The target is an HDOD domain-containing protein. The site is a patch of helices and neighbouring loops, which a 90-residue minibinder faces with its second and third helices.

Target sequence: MQEEIIERIILKTVDIPSLPPIAMKVMGLIYDDHASLKALEEIISRDQGFATRLLRIANSPYYGRDRKIENISQAILLIGFETLKSLVIATSLRDLYRNFGVFEQRLWEHSLGVALCSSLLAMATQMVTSDEALVCGLIHDVGKTVINNAMPEVYFQIYEKMYKENRPVIEIEDETLGFNHTLIGNLIAKKWKLPEKLEMVITYHHTNPYPDYEDQAFADICNIVRVADQICLNLGIGLKEPFITQIDFESLGLTEDAINELIGLFKIKFDQQKDYLLS

Starting binder: SERERRRRRLRALLRRARADIAELRREEPEVMRSDDPRERRQRREALAFAEYLASLIERLIARGDLDGAEDEARLLRVFLDFMFRKFVDR

A model of the two together, with the target as the first chain:
Amino acid sequence: MQEEIIERIILKTVDIPSLPPIAMKVMGLIYDDHASLKALEEIISRDQGFATRLLRIANSPYYGRDRKIENISQAILLIGFETLKSLVIATSLRDLYRNFGVFEQRLWEHSLGVALCSSLLAMATQMVTSDEALVCGLIHDVGKTVINNAMPEVYFQIYEKMYKENRPVIEIEDETLGFNHTLIGNLIAKKWKLPEKLEMVITYHHTNPYPDYEDQAFADICNIVRVADQICLNLGIGLKEPFITQIDFESLGLTEDAINELIGLFKIKFDQQKDYLLS
Amino acid sequence: SERERRRRRLRALLRRARADIAELRREEPEVMRSDDPRERRQRREALAFAEYLASLIERLIARGDLDGAEDEARLLRVFLDFMFRKFVDR
């Protein structure tokens, strides 16, 4: 009942977009043979700028100068068909921004930071693969893109209020709009028919504890993305200035010393790569 | 030289890490506290990842990439401590 009312308010306030064109094309592919691999490669390779960005992101979590993905065929072999499809969808979210000014670049930078940090946390805990965490981190804030496209001046002011009042954006969203980016993200994930793992992360990355009635297998990736988001906020990644918040390292079974070490590693890696990833 | 000191520290860390991996790999009841088939698979995969990191550190040292080797050694230490907490000290 309450959820249906909120959903109607959302649908009257914003338009839930269709998948970006490249994402639409790959979404229809089902792995069944060599032709599916070739089709995926051909779709991606026709857009050289997108392919370049995709490969830069795909390589971002590897500290090892030991593994390097140089082309789409290698990406399929190393990451897997379904994970690469999901990464294409997540990467295409940059194309959803109607305008791409400084504020929108910050939103995208934040998504890239959470993707890389989630990948590192996945490596350190082995709860999920680093490639799955990369995708989930990159896509987690898709609802923000939609709000910003519909109400860019309002959304900019929501962030200014975060800085002035030292309050989380999600609380200010609820107060100002009557809904938040995870609710919109859930509607997007359903409309796009995203894999369940992606839907759960998009919906629950601010939720702790993870709901008892949901599949516990997804709790780990949701916790990873939530902690990665907290780290990025504390470091000011994608923000005008840092937003200091508690980092829930215990939800990952990590000690305070362990998380502090991982934050140090992440910051070094992200600072080295961010201009490359954003270009 | 400072580079030689860094190599010595990295090799010492690697020896300690490999000793820890060997301890985790033993199948004695006191070290391995779970008979759950899913947890046994998770331990195998985690050990394989720890070995991969150890081998990567060796290759980075051999290439002269000491910054990379030090970063990976820090990650391996965090991961091994996590494995002991999860599978030995639960």

All structures and binding outcomes here are predictions, with no experimental measurements behind them. Each round is compared with the parent sequence, meaning the best design up to that point, and mutations are always in the binder.

## Round 1: V78L

The V78L variant is assessed here, and its predicted binding is far weaker than that of the parent sequence. V78, on helix 3, rests against target E261 and L262. With leucine, the binder has no reliably modelled position on the target. Both side chains are hydrophobic, so the likely problem is shape: leucine reaches further and may not fit. V78 stays.

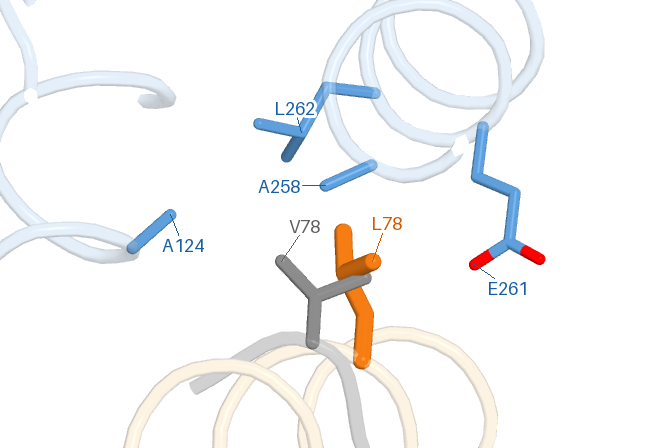
V78L, with the old side chain in gray, the new one in orange, and target A124, A258, E261 and L262 in blue. Here and below, any dashes link polar atoms that lie close in one sampled model; the description keeps to bonds found in a majority of the models.

## Round 2: F49D

Computationally, the binder carrying F49D binds much less favorably than the parent sequence. F49, on helix 2, lies against target M123 and Q126, whereas the aspartate variant finds no convincing binding mode. A short, charged group is probably a poor substitute for an aromatic ring beside methionine. The mutation is dropped.

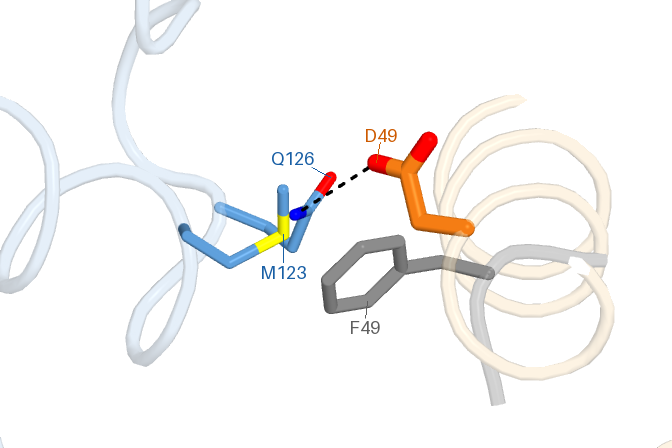
F49D beside target M123 and Q126.

## Round 3: R85A

With R85A, the binder is expected to bind less tightly. R85, on helix 3, leans on target T255, while alanine makes no lasting contact. Binder R74 also stops packing against target E261. Arginine has no salt bridge here, so its contribution may come from its reach. The parent sequence is kept.

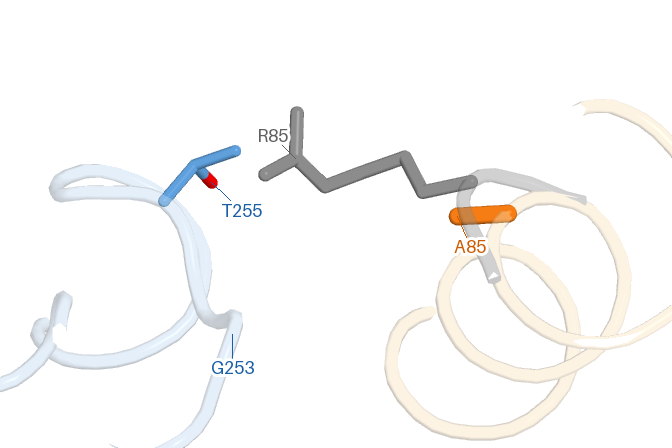
R85A near target G253 and T255.

## Round 4: E45R

With E45R in place, the target is predicted to be engaged better than by the parent sequence. E45, on helix 2, has no stable target contact, and arginine only grazes target Q126. So light a touch explains little, though the longer side chain or the reversed charge may suit this polar loop. E45R is carried forward.

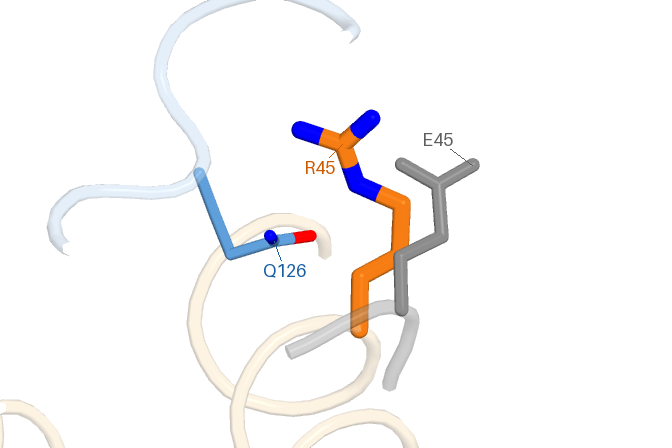
E45R next to target Q126.

## Round 5: L75V + R85N

L75V + R85N, when placed in the parent sequence, shifts predicted binding sharply for the worse. On helix 3, L75 sits against target Y63 and A124, and R85 against target T255. The double mutant cannot be placed with confidence. Valine may be too short to fill leucine's space, but this round cannot separate the two mutations. Neither is kept.

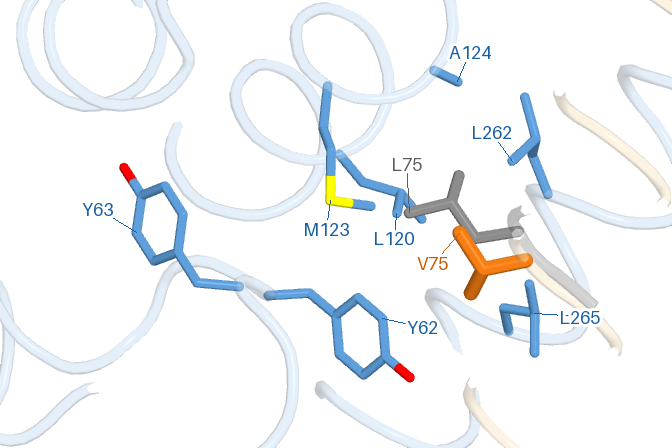
L75V among target Y63, L120, A124 and L265.

## Round 6: F49D + E72T

For the F49D + E72T variant, computed binding is far weaker than that of the parent sequence. D49 touches and hydrogen bonds to target Q126 but loses M123. E72, on helix 3, contacts target Y63 and hydrogen bonds to the G64 backbone, and threonine does neither. Binder L56 also loses target D66, and binder D71 loses its salt bridge to target K269.

The new hydrogen bond apparently cannot make up for these losses. Since F49D alone is already very costly, the effect of E72T is unclear. Both are discarded.

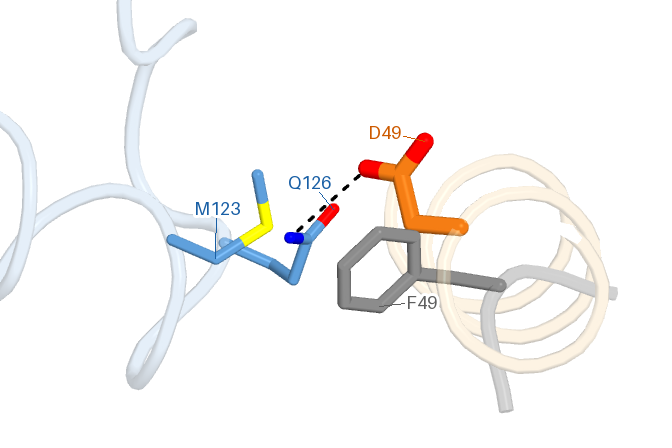
F49D in the double mutant, with target M123 and Q126.

## Round 7: R43F

In the calculations, the binder carrying R43F binds less favorably than the parent sequence. Position 43 is on helix 2, and neither side chain has a persistent target contact. Binder L56 loses its contact with target D66, which could reflect an indirect shift, but no direct interaction explains the result. R43 stays.

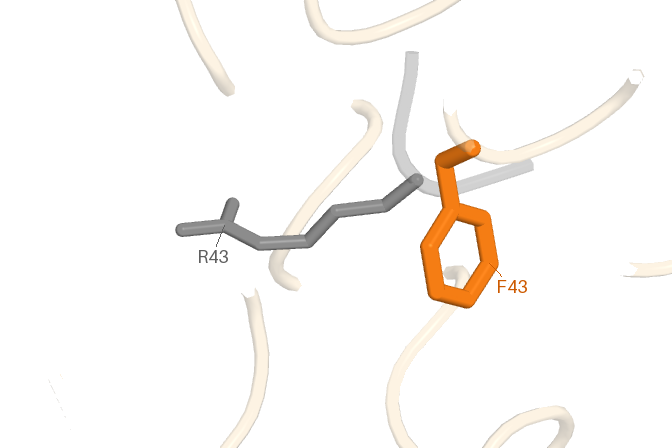
R43F, with no target residue close enough to be drawn.

## Round 8: L75S

With L75S, the binder is expected to bind much less tightly. Leucine nestles against target Y63 and A124, while the serine variant has no dependable docked arrangement. This single mutation suggests that position 75 needs hydrophobic bulk, which also fits the valine result in round 5. L75 is retained.

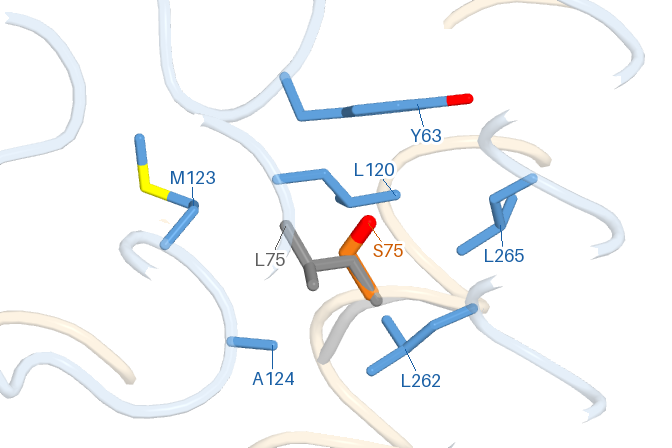
L75S laid onto the parent's pose, among target Y63, L120, A124 and L265.

## Round 9: L56D

With L56D in place, modelled engagement of the target is worse than with the parent sequence. L56, on helix 2, lies along target G64 and D66. Aspartate puts a negative charge close to that of D66, so repulsion plausibly replaces useful packing. The parent sequence is unchanged.

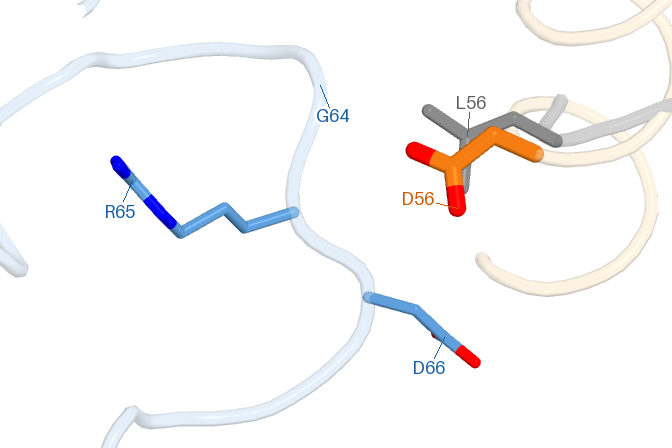
L56D facing target G64, R65 and D66.

## Round 10: Y52I

Y52I, introduced into the parent sequence, causes a large unfavorable shift in predicted binding. Y52, on helix 2, rests on target G64, whereas isoleucine holds no steady contact. The salt bridge from binder D71 to target K269 also disappears. Glycine leaves its backbone accessible, and a flat ring may cover it better than a shorter, branched side chain can. Y52 stays.

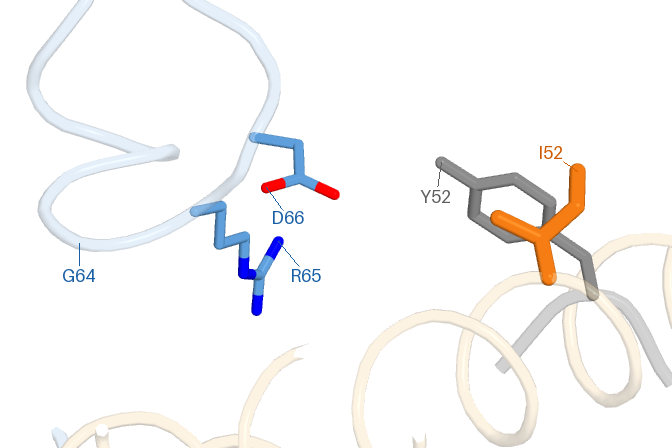
Y52I beside target G64, R65 and D66.

## Round 11: L56Q + F82R

Here the variant is L56Q + F82R, and its predicted binding is far weaker than that of the parent sequence. Q56 only brushes target D66, where leucine packs against G64 and D66. F82, on helix 3, contacts target T125, G253 and L254. Arginine keeps these, adds M127, and hydrogen bonds to the backbones of T125 and L252.

Elsewhere, binder L60 and D65 pick up target R65, and binder E72 bonds to target Y62. Binder R74 and F79 lose target L265 and A124, respectively. Extra contacts need not be a net gain: partly burying arginine's charge may cost more than its hydrogen bonds return. Either mutation could be responsible, and both are dropped.

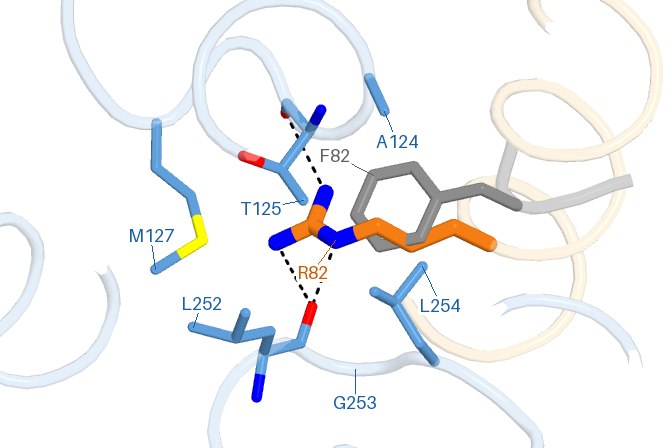
F82R among target T125, M127, L252, G253 and L254.

## Round 12: D71Y + R85N

Computationally, the binder carrying D71Y + R85N binds more favorably than the parent sequence. D71, on helix 3, touches target Y63 and forms a salt bridge with K269. Tyrosine instead lies across target L265, I268 and K269 and hydrogen bonds to the L265 backbone. N85 keeps only a faint contact with target T255.

Binder E72 gains a salt bridge to target R65, and binder L75 reaches target L265, while binder L56 loses target D66. The ring's fit against a largely hydrophobic surface is a plausible explanation, but neither mutation is tested alone. Both are carried forward.

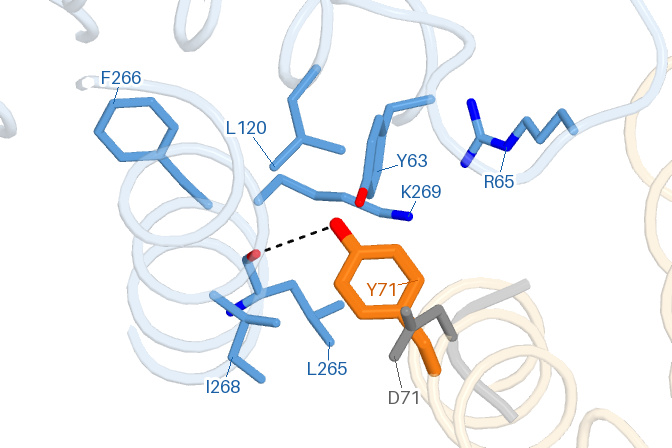
D71Y with target Y63, L265, I268 and K269.

## Round 13: F49N + R74V

With F49N + R74V, much looser binding is expected. N49 still meets target Q126 but gives up M123. R74, on helix 3, forms a salt bridge with target E261 and rests on L265. Valine touches both but cannot pair with the charge. Either loss could matter, and the one at position 49 echoes the aspartate variants. Neither mutation is kept.

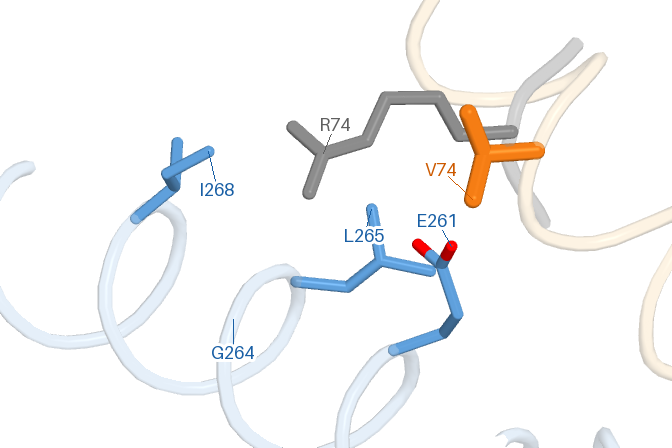
R74V near target E261, G264, L265 and I268.

## Round 14: F79L

With F79L in place, the binder is predicted to engage the target better than the parent sequence does. F79, on helix 3, presses against target A124 and Q126, while leucine only skims M123, A124 and Q126. Binder L75 now packs against target A124 and binder R74 against target E261, although binder V78 loses target A258. The smaller side chain may let its neighbours settle closer. F79L is kept.

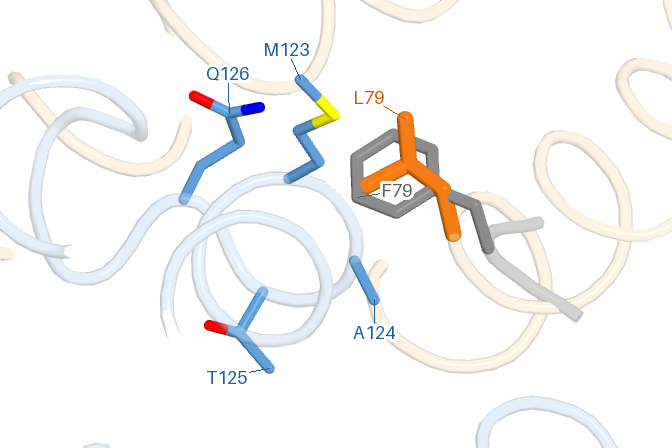
F79L alongside target M123, A124, T125 and Q126.

## The best design and what the target wants

The best design carries E45R + D71Y + F79L + R85N. It ranks far above the start in predicted binding, and its interface is modelled with confidence.

Final binder: SERERRRRRLRALLRRARADIAELRREEPEVMRSDDPRERRQRRRALAFAEYLASLIERLIARGDLDGAEYEARLLRVLLDFMFNKFVDR

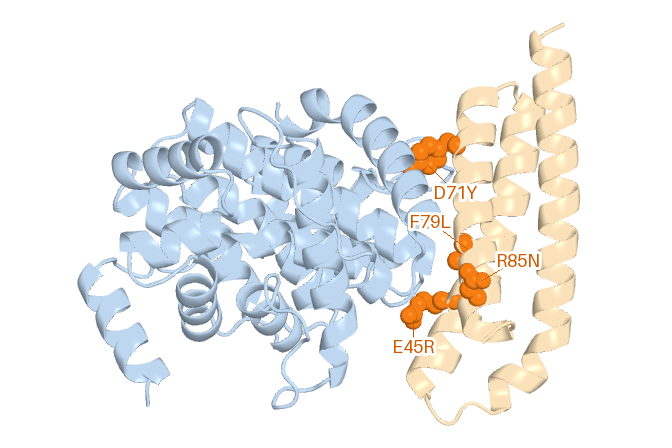
The whole final complex, with the target in pale blue, the binder in pale orange, and side chains that differ from the start as orange spheres.

On binder helix 3, the predictions favor hydrophobic side chains of well-matched size. Y71 covers target L265, I268 and K269, and L75 meets target L120, A124 and L265. The compact V78 fits against target E261 and L262, and F82 rests on target T125 and G253. At position 79, leucine is preferred to phenylalanine.

On helix 2, they favor aromatic rings at 49 and 52, with F49 against target M123 and Q126, and leucine at 56. They also favor arginine at 45, which in the final model hydrogen bonds to the backbones of target Q126 and M127. Complementary charges complete the interface: binder R59, E72 and R74 pair with target D66, R65 and E261, respectively, although none of these pairs is tested in isolation.

The predictions argue against small polar residues at 49 or 75, leucine at 78, isoleucine at 52, and a negative charge at 56 beside target D66. Alanine at 85 and phenylalanine at 43 are also disfavored. Trading hydrophobic side chains for polar ones fares poorly throughout these comparisons, even when new hydrogen bonds appear.